# Mutating a nanobody against a deazaflavin-dependent oxidoreductase

The surface covered by this nanobody consisted mostly of β-strands, where small hydrophobic side chains lay among histidines, arginines and acidic residues. It belonged to the target, a deazaflavin-dependent oxidoreductase of the nitroreductase family from Actinomycetota.

Target sequence: MTGPDNSQVIAEFRANSGRLGGPLAGTPVLLLHHVGARTGTRRVTPLVYSCHAGDRVVVVASNGGEPSDPAWLHNLRTHPDAAVEIGTDVVAVHAAEAGGGERDELWQEVVARYPDVGRFGSRTDRPIPLVVLRRIPAPAEAGSRVVVGGCL

Starting nanobody: QVQLVESGGGLVQPGGSLRLSCAASGFTFSTYDMGWFRQDPGKEREFVAALFVEIDKTAYADSVKGRFTISRDNAKNTLYLQMNNPKPEDTAVYYCARARPGGIPVFPEDYDYWGQGTQVTVSS

Co-folded model of the target and the binder:
Amino acid sequence: MTGPDNSQVIAEFRANSGRLGGPLAGTPVLLLHHVGARTGTRRVTPLVYSCHAGDRVVVVASNGGEPSDPAWLHNLRTHPDAAVEIGTDVVAVHAAEAGGGERDELWQEVVARYPDVGRFGSRTDRPIPLVVLRRIPAPAEAGSRVVVGGCL
Amino acid sequence: QVQLVESGGGLVQPGGSLRLSCAASGFTFSTYDMGWFRQDPGKEREFVAALFVEIDKTAYADSVKGRFTISRDNAKNTLYLQMNNPKPEDTAVYYCARARPGGIPVFPEDYDYWGQGTQVTVSS
Repeated sequence: MTGPDNSQVIAEFRANSGRLGGPLAGTPVLLLHHVGARTGTRRVTPLVYSCHAGDRVVVVASNGGEPSDPAWLHNLRTHPDAAVEIGTDVVAVHAAEAGGGERDELWQEVVARYPDVGRFGSRTDRPIPLVVLRRIPAPAEAGSRVVVGGCL
Repeated sequence: QVQLVESGGGLVQPGGSLRLSCAASGFTFSTYDMGWFRQDPGKEREFVAALFVEIDKTAYADSVKGRFTISRDNAKNTLYLQMNNPKPEDTAVYYCARARPGGIPVFPEDYDYWGQGTQVTVSS
């Protein structure tokens, strides 16, 4: 996602009801609250996301094309119960990496939405992980459900 | 010694209102995330509401959003839960809790201190 200026993105996100300007204008961004695997302390990371069928939010562990996984992915592997700021709301989520056929389908959908992700995938030996976020507790049946951020 | 003491529970009619209070002592109240949980006998504690102090934001369970409001008064070291338009399914023991530093206050496992609870009963 963004590099060393995460604090500026976070401040702008919070000041503008979850909207960003400039190169990220119109781009759906959430703020992931995750617990440091070594430290046990909360960290906040802005991530671009996409909405998918079955109340799934996907975030991509591309690490800007770097060969290693981002720290937030390692943290979610250890502490998969997390929270997101999305729009003006704070929502509890559970994180799980997509695998198998689910990963293949989501990858095609993500690359269609974000072509730069496809270019990173074709240039690296490691498969880029896709992380699925779902609300906790699972929402009630459709029709009585409160929707947050357009897809949670 | 950390202490959390809930009060204000009791019987309330549907469509009425009730305010729960949690008197806190033994720690610097203004710097900790805090939350309200509830529990029926034989069930796990259910998240109700949390205050994210650093960012001045609140989170609510879907079942109470729009009806309940969490707030605090730092001068009185008191956390509140305002319960508007309560329903019979809101009947439970309500617990005030303090989140551990660095935890995410929507999860009960991220709480290190709990009050003794106060009963709320919503008549049907």

All structures and changes in binding were computed from models, not measured. Residues are numbered sequentially along each chain, without an antibody numbering scheme. Each round mutated the template, meaning the best design so far, which at first was the starting nanobody.

## Round 1: p.Phe107Asp

The CDR3 mutation p.Phe107Asp ranked far lower than the template. The phenylalanine had rested against target Asp81, Ala82, Ala92 and Ile136, and the variant could not be placed reliably. Aspartate probably both removed hydrophobic contact and brought a repelling charge near target Asp81.

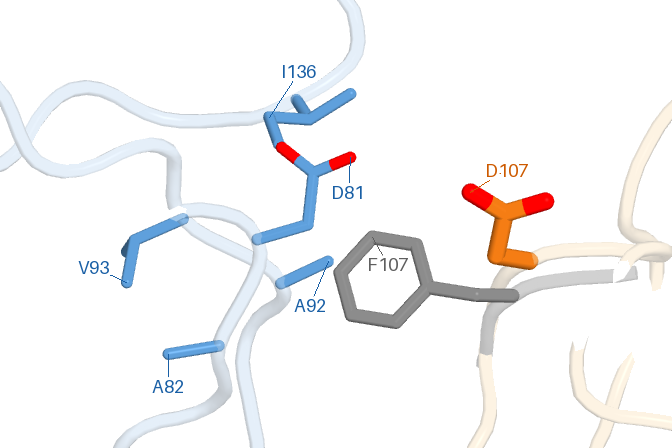
Mutation p.Phe107Asp overlaid on the template's pose, with the old side chain gray, the new one orange and target residues, including Asp81 and Ile136, blue. In every panel, a dashed line is a polar contact in that particular model; the text follows the consensus of the predictions, so the two can differ.

## Round 2: p.Lys57Gln

In CDR2, p.Lys57Gln was computed to be strongly unfavorable. Lysine had leaned on target Val90, whereas glutamine only grazed that residue and Thr88. Binder Phe52 also lost its contact with target Arg42. Lysine's longer hydrocarbon stem may have suited the valine better.

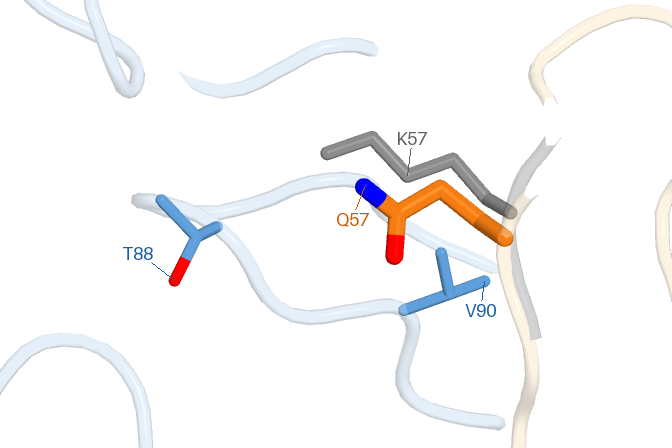
Mutation p.Lys57Gln beside target Thr88 and Val90.

## Round 3: p.Gly103Pro

With p.Gly103Pro, the design ranked much lower. This CDR3 glycine had only brushed target Arg42, yet no dependable binding mode emerged without it. Proline restricts the backbone and may have distorted the loop.

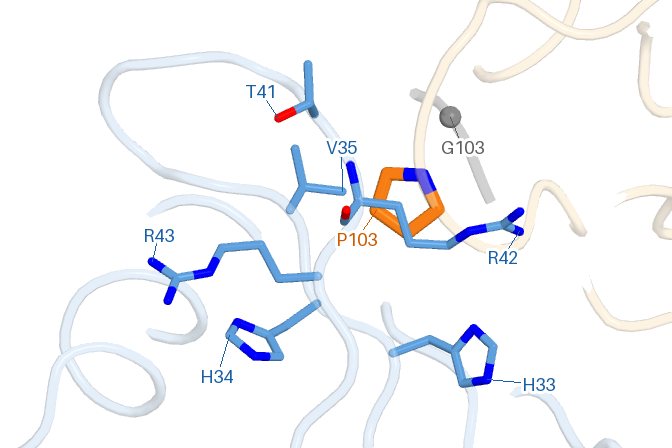
Mutation p.Gly103Pro overlaid on the template's pose, near target Val35 and Arg42.

## Round 4: p.Phe52Leu/p.Asp56Gly/p.Phe107Tyr

The combination p.Phe52Leu/p.Asp56Gly/p.Phe107Tyr was computed to be highly unfavorable. In CDR2, Phe52 had touched target His33, Arg42 and Val90, while binder Asp56 had no steady partner. The variant's placement was uncertain. Altering two contacting rings was a plausible cause, but no single mutation could be blamed.

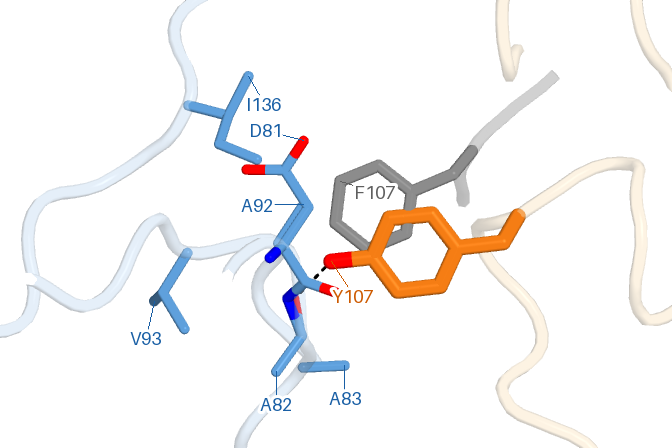
Mutation p.Phe107Tyr among target Asp81, Ala82, Ala92 and Ile136.

## Round 5: p.Ile104Asp

The p.Ile104Asp variant ranked far below the template. The CDR3 isoleucine had nestled among target His33, His34, Val35, Arg42 and Ala82, and aspartate gave no convincing complex. Burying a carboxylate there probably cost more than the nearby arginine could repay.

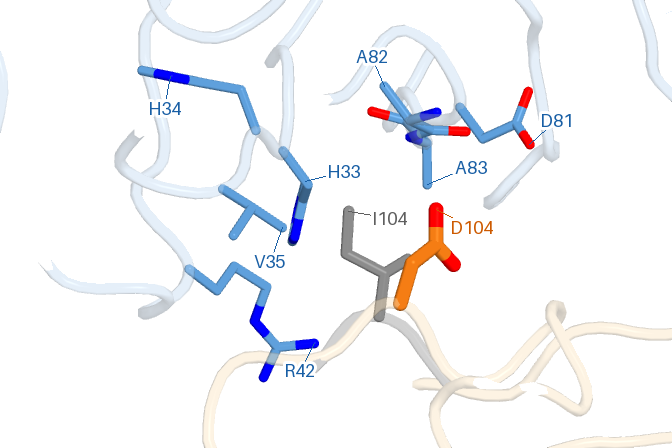
Mutation p.Ile104Asp overlaid on the template's pose, among target His33, Val35, Arg42 and Ala82.

## Round 6: p.Pro101Lys/p.Glu109Ser/p.Asp110Tyr

In CDR3, p.Pro101Lys/p.Glu109Ser/p.Asp110Tyr ranked far higher and became the template. Binder Glu109 had sat near the like charge of target Asp81, whereas serine was neutral and made no steady contact. Binder Tyr110 lay against target Val35, where aspartate had held no lasting partner. Neither proline nor lysine at position 101 engaged the target steadily.

Elsewhere, binder Lys57 gained a hydrogen bond to the backbone of target Thr88, and binder Phe52 lost contact with target Arg42. Less repulsion and new hydrophobic contact could both have helped, although the three mutations were never separated.

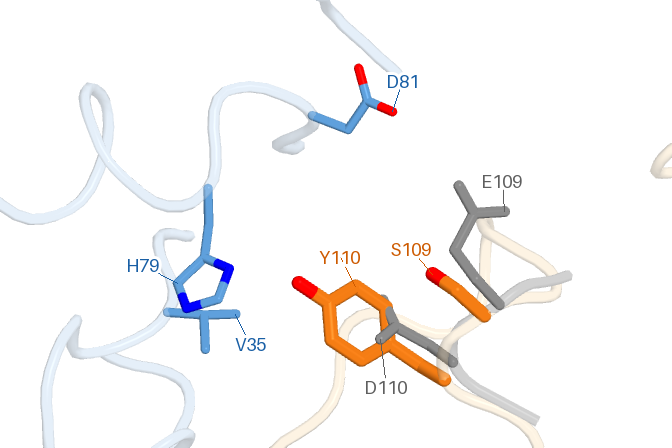
Mutations p.Glu109Ser/p.Asp110Tyr with target Val35, His79 and Asp81.

## Round 7: p.Gly103Ala

On the new template, p.Gly103Ala was computed to be strongly unfavorable. Alanine kept the backbone hydrogen bond to target Arg42, and binder Glu54 gained a salt bridge to that arginine, but binder Phe107 lost contact with target Ala92. These shifts hardly explained so large a drop. The loop may have needed a conformation that glycine adopts most easily.

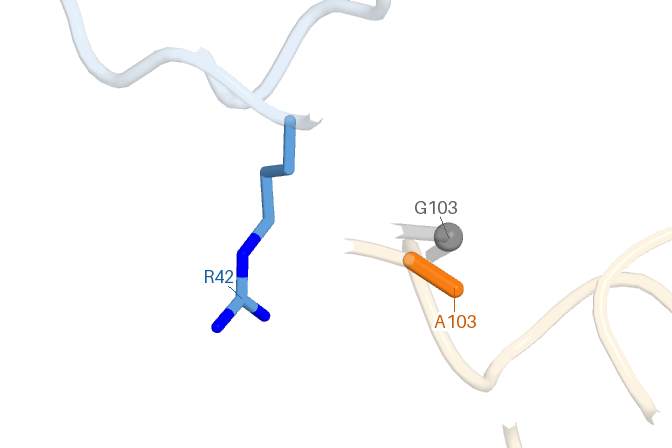
Mutation p.Gly103Ala next to target Arg42.

## Round 8: p.Thr58Ser/p.Phe107Leu/p.Tyr110Trp

Together, p.Thr58Ser/p.Phe107Leu/p.Tyr110Trp ranked much lower. Binder position 58 skimmed target Val90 before and after. Leucine kept target Asp81 but lost Ala82, Ala92 and Ile136, while tryptophan kept target Val35 and added His79.

Binder Phe52 and Val106 gained contacts, but binder Ile55, Lys65 and Arg100 lost theirs with target Arg14, Asp89 and Gly40, respectively. The losses apparently outweighed the gains.

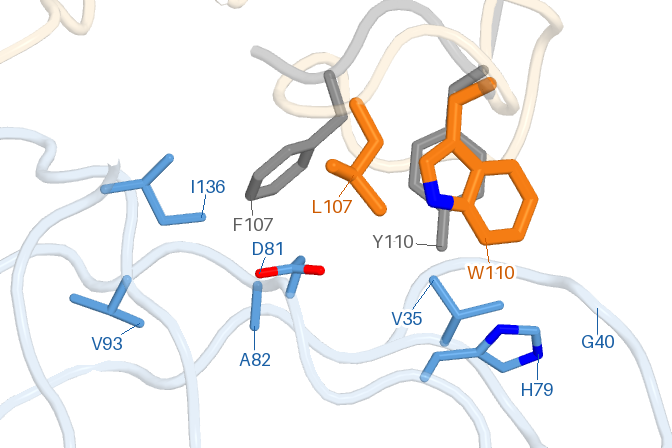
Mutations p.Phe107Leu/p.Tyr110Trp with target Val35, His79, Asp81 and Ile136.

## Round 9: p.Ile104Pro

The mutation p.Ile104Pro was computed to be very unfavorable. Isoleucine had fitted against target His33, Val35, Arg42 and Ala82, and the proline variant had no trustworthy orientation. Like aspartate, proline probably could not fill that space with a branched hydrophobic group.

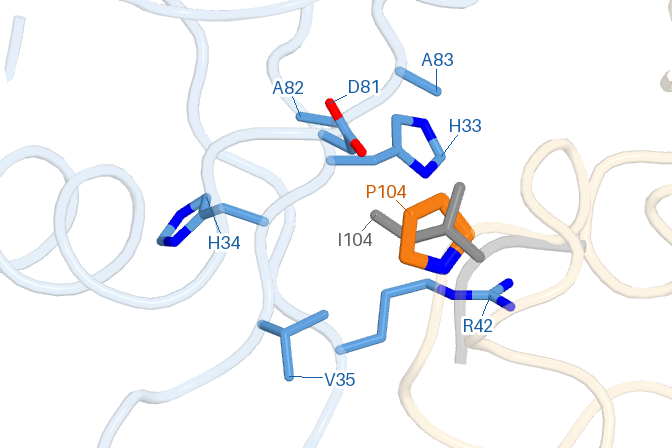
Mutation p.Ile104Pro among target His33, Val35, Arg42 and Ala82.

## Round 10: p.Phe52Tyr/p.Arg100Gln/p.Gly102Phe

The design carrying p.Phe52Tyr/p.Arg100Gln/p.Gly102Phe ranked far lower. Binder Phe52 had contacted target His33 and Val90, binder Arg100 had hydrogen-bonded to the backbone of target Gly40, and binder Gly102 had paired backbone to backbone with target Arg42. Without a reliable model of the variant complex, the responsible change remained unknown.

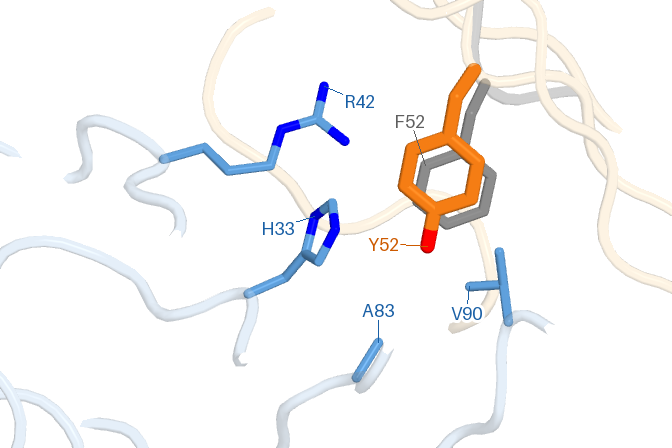
Mutation p.Phe52Tyr near target His33, Arg42 and Val90.

## Round 11: p.Pro105Asp

A much lower ranking followed p.Pro105Asp. Proline had made only glancing contact with target Arg42, yet the variant found no well-defined position. Its ring may have mattered for shaping CDR3.

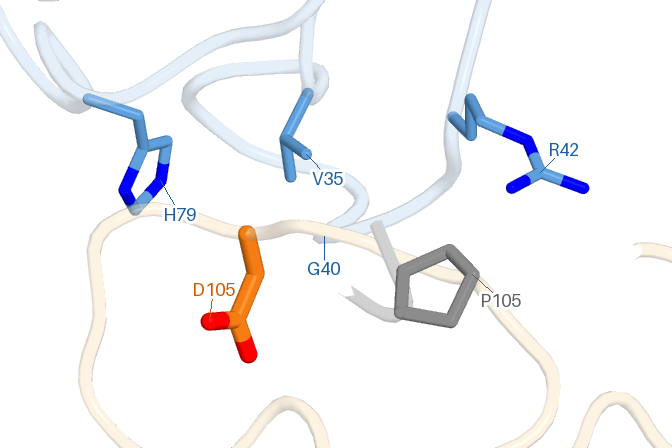
Mutation p.Pro105Asp overlaid on the template's pose, near target Val35 and Arg42.

## Round 12: p.Gly103Ile

The mutation p.Gly103Ile was computed to be highly unfavorable. Glycine's backbone had hydrogen-bonded to target Arg42, and isoleucine left the complex uncertain. Proline, alanine and isoleucine had all fared poorly here, suggesting little tolerance for a side chain.

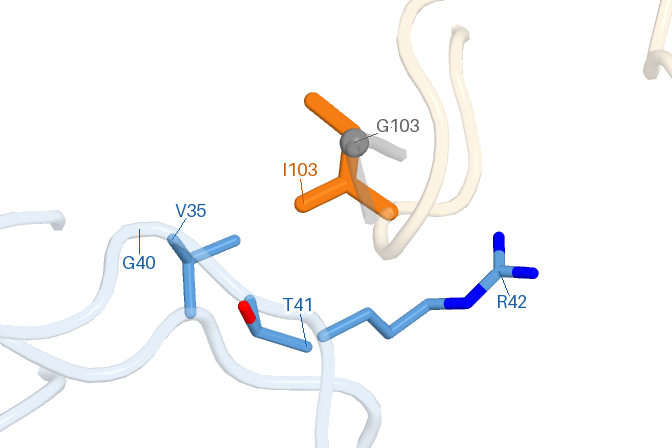
Mutation p.Gly103Ile overlaid on the template's pose, beside target Thr41 and Arg42.

## Round 13: p.Phe52Pro/p.Val106Phe/p.Tyr110Trp

The set p.Phe52Pro/p.Val106Phe/p.Tyr110Trp ranked far below the template. The replaced phenylalanine had met target His33 and Val90, the valine target Ala92, and the tyrosine target Val35. Three contact points changed at once and no credible arrangement emerged, so this round could not distinguish their effects.

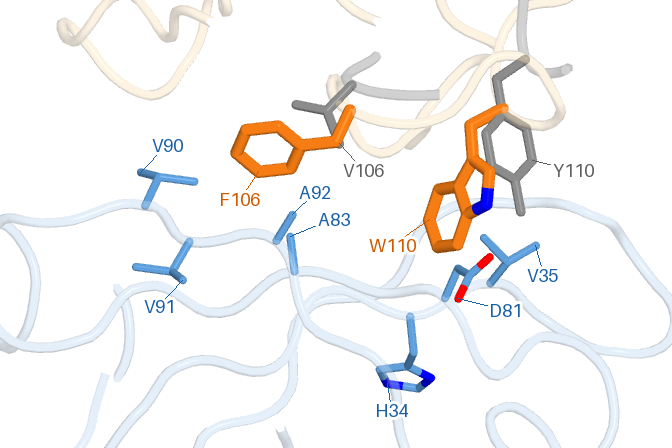
Mutations p.Val106Phe/p.Tyr110Trp with target Val35, Val90 and Ala92.

## Round 14: p.Glu54Asp/p.Val106Gln/p.Phe107Tyr

Combining p.Glu54Asp/p.Val106Gln/p.Phe107Tyr was computed to be strongly unfavorable. Binder Glu54 had scarcely reached target Arg42, while binder Val106 and Phe107 had both covered target Ala92. The variant could not be positioned with confidence. Polar groups may have been a poor match for this largely nonpolar patch.

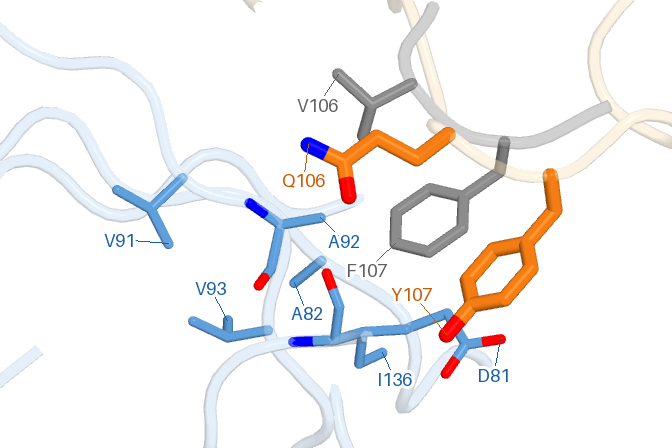
Mutations p.Val106Gln/p.Phe107Tyr overlaid on the template's pose, near target Asp81, Ala92 and Ile136.

## Round 15: p.Val106Phe

Alone, p.Val106Phe ranked higher and was carried forward. Valine had contacted only target Ala92, whereas phenylalanine spread across target Ala83, Val90, Val91 and Ala92, probably burying more hydrophobic surface. Binder Glu54 gained a salt bridge with target Arg42, and binder Ile55 reached target Val90. Binder Lys57 and Ala59 left that valine, and binder Asp62 lost its packing against target Arg135.

In hindsight, the drop in round 13 probably arose from the accompanying mutations or from the combination.

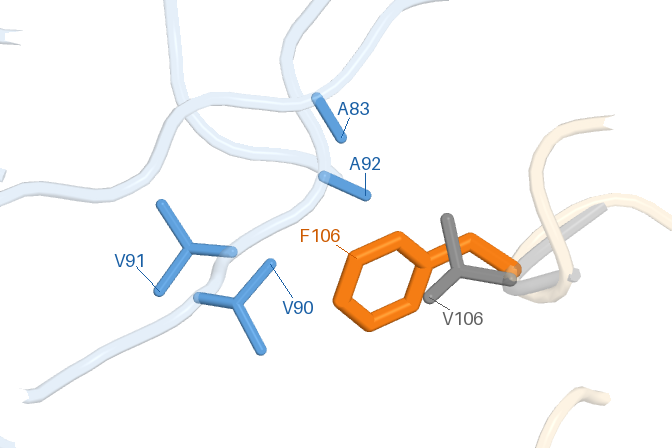
Mutation p.Val106Phe with target Ala83, Val90, Val91 and Ala92.

## The resulting design

The best design carried p.Pro101Lys/p.Val106Phe/p.Glu109Ser/p.Asp110Tyr. It ranked far higher than the starting nanobody, and its interface was predicted with confidence.

Final nanobody: QVQLVESGGGLVQPGGSLRLSCAASGFTFSTYDMGWFRQDPGKEREFVAALFVEIDKTAYADSVKGRFTISRDNAKNTLYLQMNNPKPEDTAVYYCARARKGGIPFFPSYYDYWGQGTQVTVSS

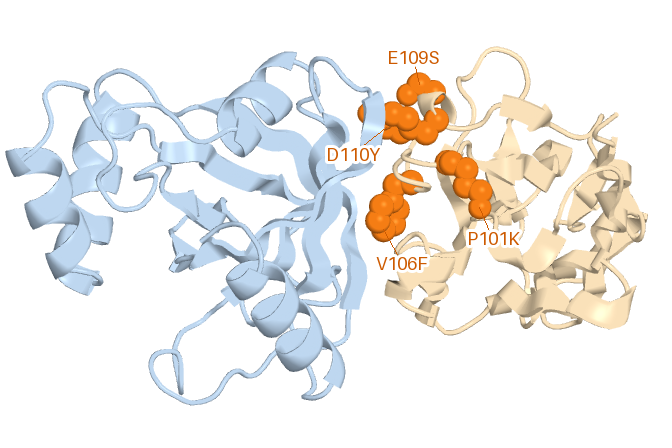
The final complex, with the target pale blue, the binder pale orange and side chains that differ from the start as orange spheres.

## What this target wants from a binder

The predictions favored a hydrophobic CDR3 face: branched Ile104 against target His33, Val35 and Ala82, and aromatic Phe106 and Phe107 over the patch around target Ala92. Binder Tyr110 on target Val35 and a neutral residue at binder position 109 were favored as part of a set with Lys101.

Around this core, binder Phe52 and Ile55 covered target Val90, and lysine was preferred to glutamine at binder position 57. Target Arg42 anchored the polar contacts, forming salt bridges with binder Asp33 and Glu54 and hydrogen bonds with the backbone of binder Gly102 and Gly103.

The predictions disfavored aspartate at binder positions 104, 105 and 107, proline at 104, and every replacement tried for Gly103. They favored extending hydrophobic coverage while preserving the residues that appeared to shape the loop.